# Fitting a nanobody to a ketopantoate reductase domain

A surface that mixes hydrocarbon with charge asks two things of a binder: it must cover the nonpolar side chains closely, and it must offer partners to the polar groups it takes out of water. This site, on the ketopantoate reductase N-terminal domain-containing protein of Tersicoccus phoenicis, poses both problems. A largely nonpolar helix face carries a tyrosine and an arginine, and a lysine-rich strand runs nearby.

Target sequence: MPEGMTFKKRKIAVLGAGVIGQVYAARLHEAGADVTLLARGKRLAELQAHGVRYRCEYPGLEERIVPVPVADIAEPFEVDVVLVAVRSQDLRVALEAVARMGKPIVVTLMHLGGQRAELERTVDP

Starting nanobody: QVQLQESGGGLVQAGGSLRLSCAASGRISNILFMGWYRQAPGKERELVATIFDDGLTVYADSVRGRFTIARDNAKNTVYLQMNSLNPEDTAVYYCNAIRVNREDGDVDMYWGQGTQVTVSS

Computed backbone of the complex, before any changes:
């Protein structure tokens, strides 16, 4: 991600459906962004059935249920920006998914250790 | 359209504290969230903390319990209170903001120029 640059992008993927990924996808969706949350397996099925469910501690413990669009991480999904919210143990799956997204701008939301260099080589730096 | 200015970095001994500030200016309406990333020498830029417009916060596991993110809406400024610092926290810290235009769904992403934090043992 170039420093000091502003990006105006329309289509966003959130890659990885743990707590961080779900919160980012839900908040972006509620704000009107064209965002899709990429998930797999049991998590994908749960999100398709129930949407993203979270609680905001302010002004009170209001529960929100957000029907974020979801898609299977294994399917090709062309986007302008991908927010990578996978843990390091899932990095290989993430690299394969990003390789099928065209040349998105990649933003990582979690610590990847030394494995981020592999992710960046998969997409246009 | 939006400019982010970090401040508060510096040199501190292990166990010490620092407070970083990030002031947003320009067209700051509808900023959905602001947060902090960091990049240590030879390492990748990583998320530290995020605060959303409704006060929801997200923290990296490595800083949970030691760092606190807060927002002053009147000043359009986000703070990162960093306590119990250790040498592994040494990095350039970057402020980030995301704004979403509800009319067309466009997402504007802004970065600051960074502020150096150095923790000596």

Both chains are numbered sequentially, with no antibody numbering scheme. Every structure and effect on binding here is a model's presumably reasonable guess, and none has been measured.

At the start, the binder's CDR1 and CDR2 lie against the target helix around Y24 and R27, while CDR3 reaches the target strand around T6 and K8. Each variant is made from the best design so far, the incumbent, and its mutations are carried forward only if it outranks that design.

## F52Y

Binder F52, in CDR2, rests on V23, Y24 and R27 of the target helix. After F52Y, the predicted affinity is lower. The variant has no reliable pose, so its contacts are unknown. Tyrosine adds only a hydroxyl, which may lack room or a hydrogen-bond partner here.

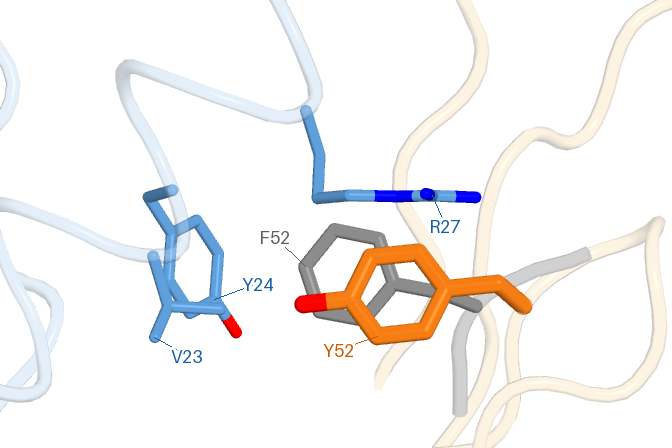
F52Y beside target V23, Y24 and R27, with the old side chain gray, the new one orange and target residues blue. In every panel, a dashed line is a polar contact in that particular model; the text goes by what most predictions agree on, which may be fewer bonds.

## Y110H

Binder Y110, in CDR3, lies against target T6. Predicted binding under Y110H is roughly preserved, and the incumbent stays. Histidine only grazes target G4, M5 and T6, and binder E46 loses its hydrogen bond to target H111. The tyrosine's packing apparently contributes little.

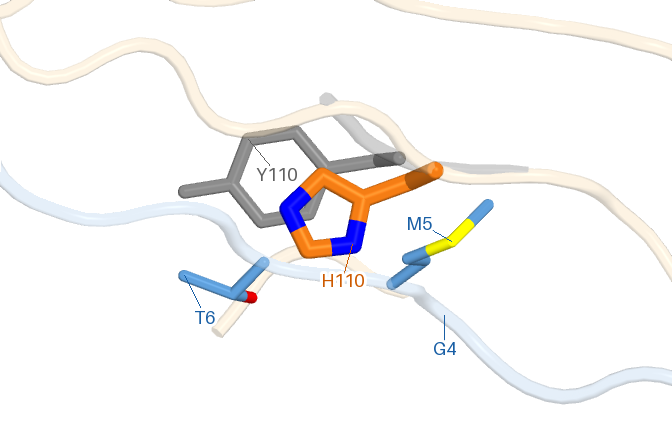
Y110H near target G4, M5 and T6.

## L32M/D54V

Binder L32, in CDR1, covers target R27, L28 and A31, while D54, in CDR2, forms salt bridges with target R27 and R64. Once L32M/D54V is made, the binder is expected to grip more loosely than the incumbent. No dependable pose emerges. Valine cannot pair with arginine, and methionine is more flexible than leucine, so either change could be responsible.

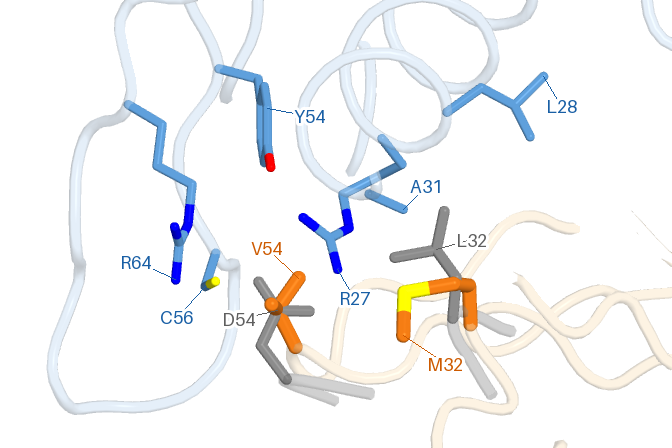
L32M/D54V with target R27, L28, A31, Y54, C56 and R64.

## D53S/D108Q

Binder D53, in CDR2, pairs with target R27. In CDR3, D108 touches target T6 and pairs with K8. D53S/D108Q weakens predicted binding and leaves the placement uncertain. Removing two negative charges that face basic residues is a plausible cause, though their shares cannot be separated.

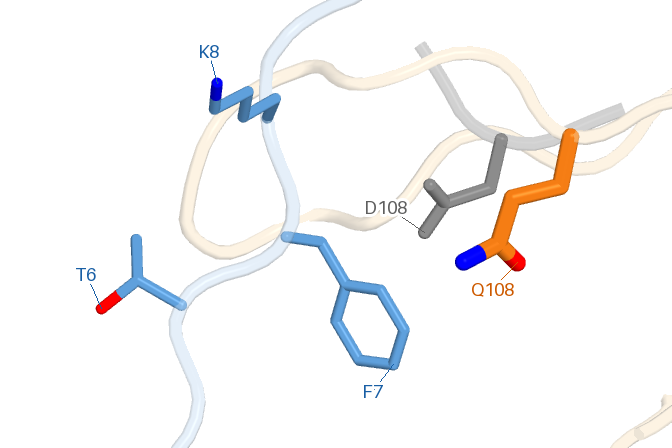
D108Q near target T6, F7 and K8.

## F52A/Y110F

Binder F52 sits on target V23, Y24 and R27, and Y110 on target T6. The binder bearing F52A/Y110F is predicted to stick less well than the incumbent, and the model cannot place it with confidence. Since position 110 tolerates histidine, suspicion falls on losing the ring at 52, but this pair does not prove it.

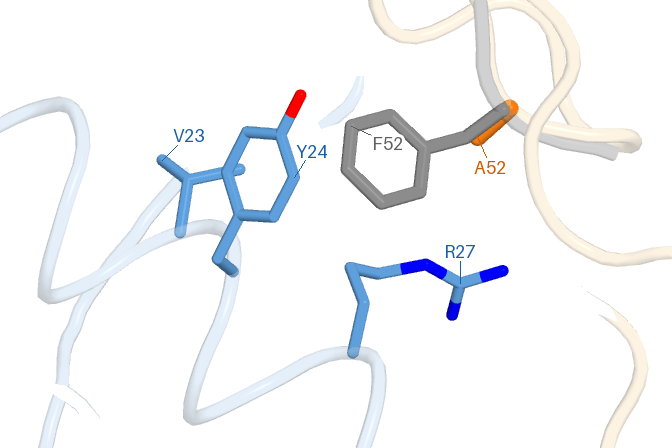
F52A, laid onto the earlier design's pose, with target V23, Y24 and R27.

## F33E

Binder F33, in CDR1, leans on target Y24. Upon F33E, the complex is predicted to form more readily, and this variant becomes the incumbent. Glutamate still packs against Y24 and now hydrogen-bonds to it, which phenylalanine's ring cannot do. Binder I98 also gains packing on target Y24, and Y37 on target L109, while V100 loses target G32. The benefit may come from the hydrogen bond or from replacing a bulky ring so that neighbors can settle.

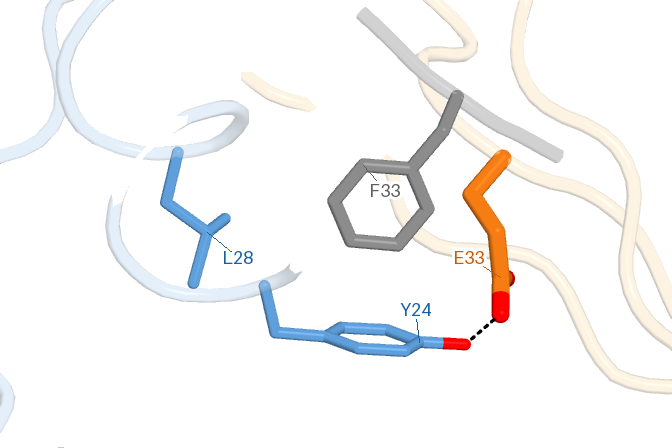
F33E beside target Y24 and L28.

## T50L/G105L

Binder T50, in CDR2, now only brushes target Y24, and G105, in CDR3, skims the target loop G32, A33 and D34. After T50L/G105L, the computed affinity is much lower, with no trustworthy pose. Leucine may crowd either spot, and at 105 it also restricts a backbone that glycine leaves flexible.

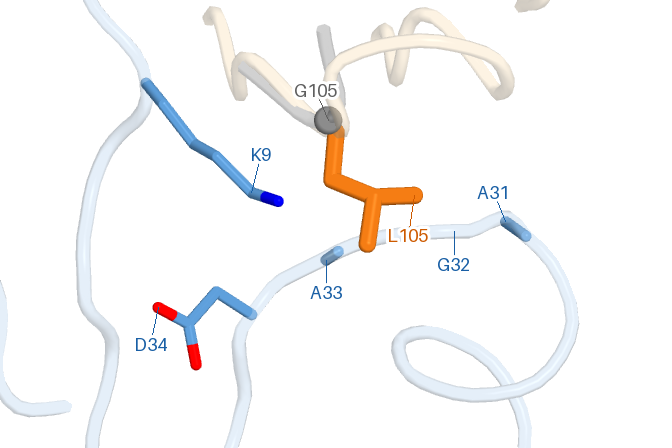
G105L, laid onto the earlier design's pose, with target K9, A31, G32, A33 and D34.

## E33P/I98L

Binder E33 hydrogen-bonds to target Y24 and packs against it, and I98, in CDR3, touches the same tyrosine. Predicted binding under E33P/I98L is impaired. The pose shifts, with proline on Y24 and leucine on target Y24 and L28. The hydrogen bond is gone, but the paired changes and the movement leave the cause unsettled.

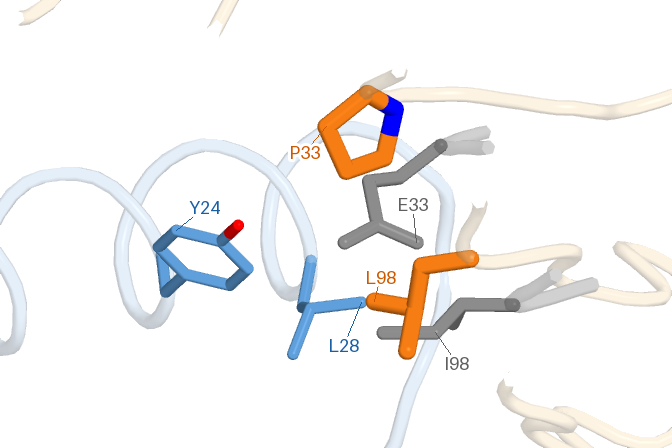
E33P/I98L beside target Y24 and L28.

## L56F

Binder L56, in CDR2, contacts target R27 and Y54. Once L56F is made, the binder is expected to hold the target more loosely than the incumbent does. In a shifted pose, the ring meets target V23, R27 and C56. Binder E44 gains packing and a salt bridge with target R116, and binder V107 a backbone hydrogen bond with target F7. These gains do not explain the decline.

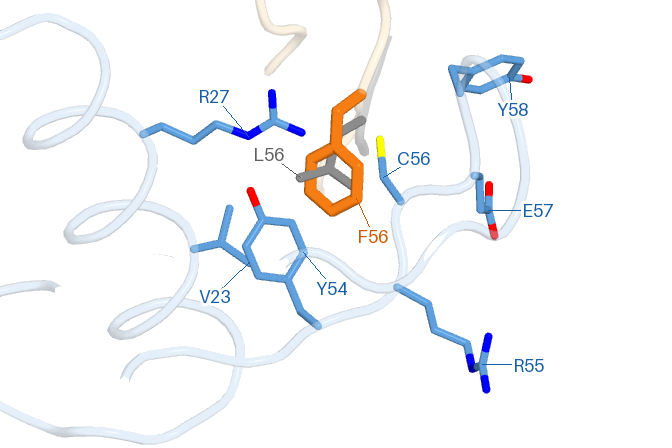
L56F with target V23, R27 and Y54 through Y58.

## G55L

Binder G55, in CDR2, makes only glancing contact with target R121. G55L greatly weakens predicted binding, and no convincing pose remains. With so little contact to lose, the likelier cause is internal: glycine allows backbone angles that leucine disfavors, and the loop may need them to present its neighboring residues.

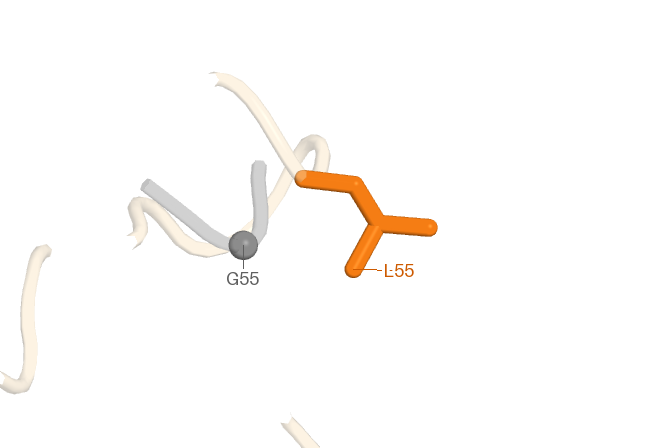
G55L, with no target residue close enough to be drawn.

## E103A/D106E

In CDR3, binder E103 has no steady target contact, and D106 lies at the fringe of target K8, K9 and R10. The binder bearing E103A/D106E is predicted to adhere worse than the incumbent, and its position is uncertain. Such faint contacts explain little, although reduced negative charge or an altered loop shape could matter.

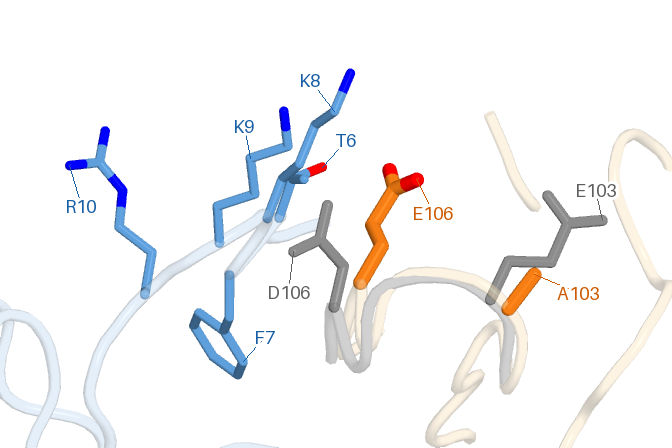
E103A/D106E with target T6 through R10.

## E33Q/D104F

Binder E33 packs against and hydrogen-bonds to target Y24, while D104, in CDR3, grazes target F7 and K9. Upon E33Q/D104F, the complex is predicted to form far less readily, and no reliable pose is found. Glutamine can still hydrogen-bond, so the more drastic change is an aromatic ring replacing an acid near lysines. Neither mutation is isolated, however.

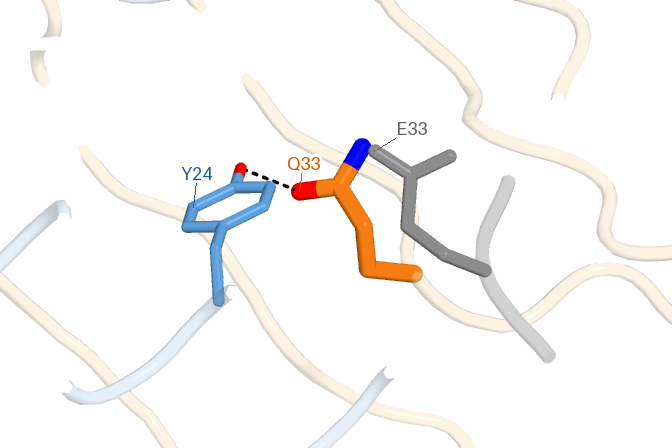
E33Q beside target Y24.

## T57V

Binder T57, in CDR2, lightly touches target E118, L119 and E120. After T57V, the modelled affinity is lower and the pose is in doubt. Valine keeps threonine's shape but lacks its hydroxyl, which may favor a polar setting or support the loop. The sparse contacts cannot decide.

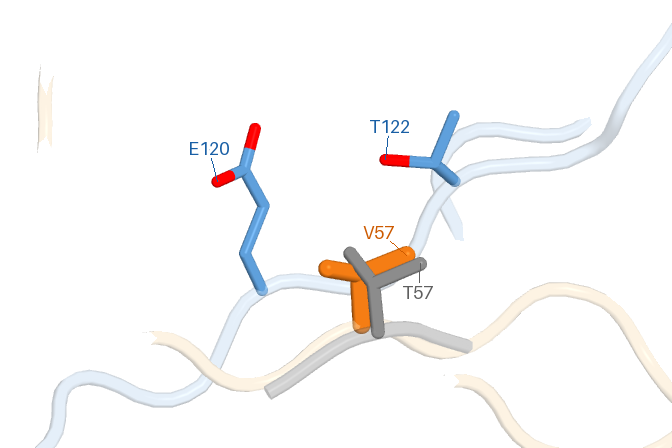
T57V near target E120 and T122.

## D104G

Here binder D104, with its slight contact to target F7 and K9, changes alone. Predicted binding under D104G is impaired, without a well-defined pose. Both replacements tried at 104 remove the acid, suggesting that its attraction to the basic strand, or its effect on loop shape, matters even without close contact.

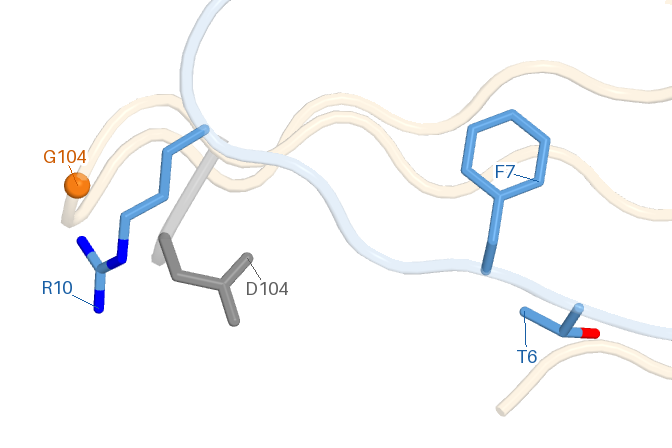
D104G near target T6, F7 and R10.

## E33P/D108E

Binder E33 holds target Y24 by packing and a hydrogen bond, while D108 now sits only loosely beside target F7 and R10. Once E33P/D108E is made, the binder is expected to grip more tightly, and it becomes the incumbent.

Proline hardly reaches Y24, but E108 packs on target K8 and forms a salt bridge with it. Binder V107 and M109 gain backbone hydrogen bonds with target K9 and F7 respectively, and L56 gains packing on target V23. The longer acid may help CDR3 align with the strand. Neither mutation earns sole credit, but the hydrogen bond at 33 appears dispensable.

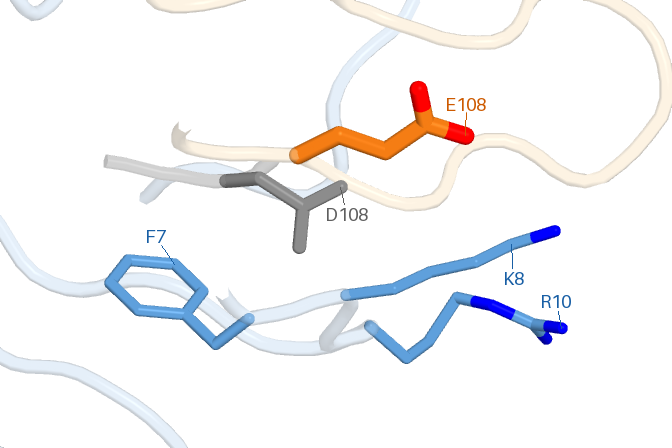
D108E with target F7, K8 and R10.

## L56F again

In this incumbent, binder L56 lies against target V23, C56 and L119. L56F improves predicted binding and is carried forward. The pose shifts, and the ring keeps only V23. Binder Y37 gains a hydrogen bond to the backbone of target T108, while D54 loses its salt bridge with target R64. These contacts offer no clear explanation. Since the same mutation fares worse before E33P/D108E, its value presumably depends on how the rest of the binder sits.

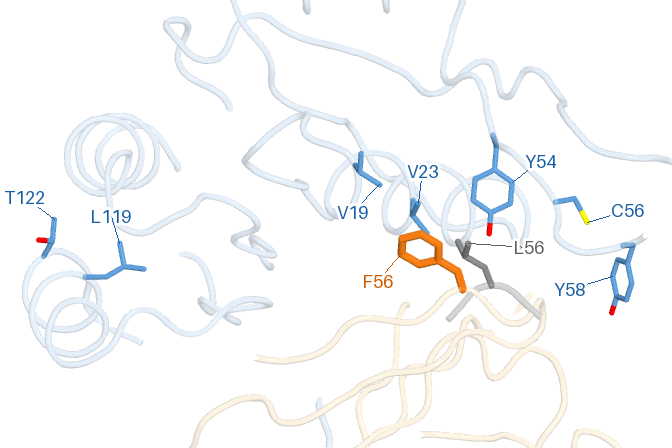
L56F with target V19, V23, Y54, C56, Y58, L119 and T122.

## V58I/I98L

Binder V58, in CDR2, rests on target I20, and I98 now just skims target Y24 and L28. The binder bearing V58I/I98L is predicted to stick better than the incumbent, and replaces it.

I58 spans target I20 and Y24, and L98 packs on Y24. Binder P33 also regains Y24, and L32 gains target R27 and L28. Binder V100, Y110 and W111 lose packing on target G32, T6 and M5 respectively. Closer nonpolar coverage of the helix is the likely benefit, though neither mutation is tested alone and I98L also appears in a weaker variant.

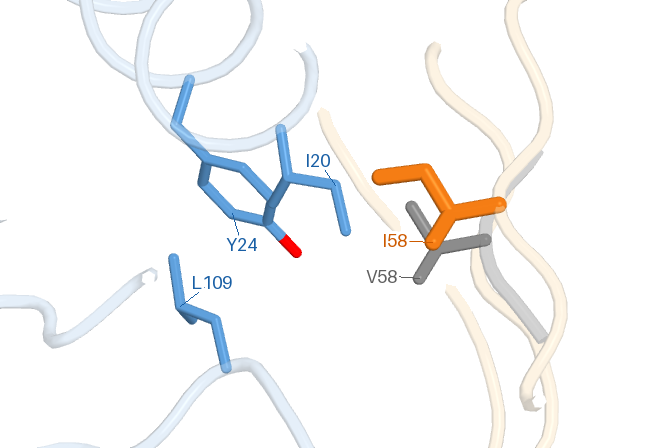
V58I beside target I20, Y24 and L109.

## The resulting design

This variant is the best overall. It carries F33P/L56F/V58I/I98L/D108E, has a confidently modelled interface, and is predicted to bind far better than the starting nanobody.

Final sequence: QVQLQESGGGLVQAGGSLRLSCAASGRISNILPMGWYRQAPGKERELVATIFDDGFTIYADSVRGRFTIARDNAKNTVYLQMNSLNPEDTAVYYCNALRVNREDGDVEMYWGQGTQVTVSS

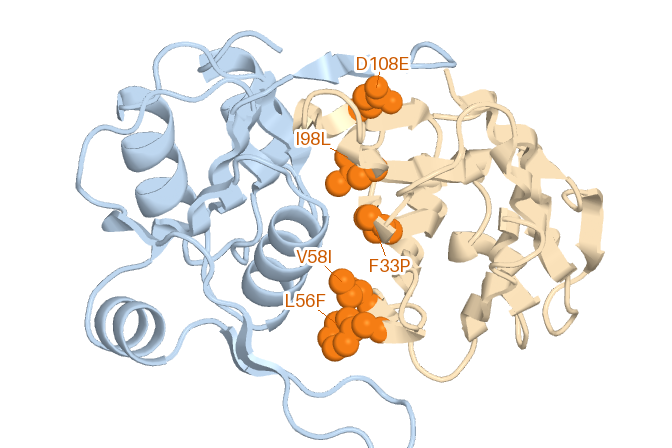
The final complex, with the target pale blue, the binder pale orange and side chains that differ from the start as orange spheres.

## What this target wants

On the helix, the predictions favor well-fitted nonpolar side chains. Binder P33, F52, I58 and L98 surround target Y24, L32 covers target L28 and A31, and F56 lies on target V19 and V23. Position 52 does best as phenylalanine among the residues tried, while the choices at 33, 56 and 98 need judging in context.

Beside the basic residues, the predictions favor acids. Binder D53 and D54 pair with target R27, D104, D106 and E108 with target K8, and D106 also with target R10. Backbone hydrogen bonds from binder V107, M109 and W111 align the chain with the target's G4 to K9 stretch. Framework E44 and E46 add contacts with target R116 and H111, though neither is varied.

The predictions disfavor stripping acids from CDR2 or CDR3, putting leucine in place of G55 or of T50 and G105 together, and removing the hydroxyl of T57. A residue that scarcely meets the target may still be a poor one to replace.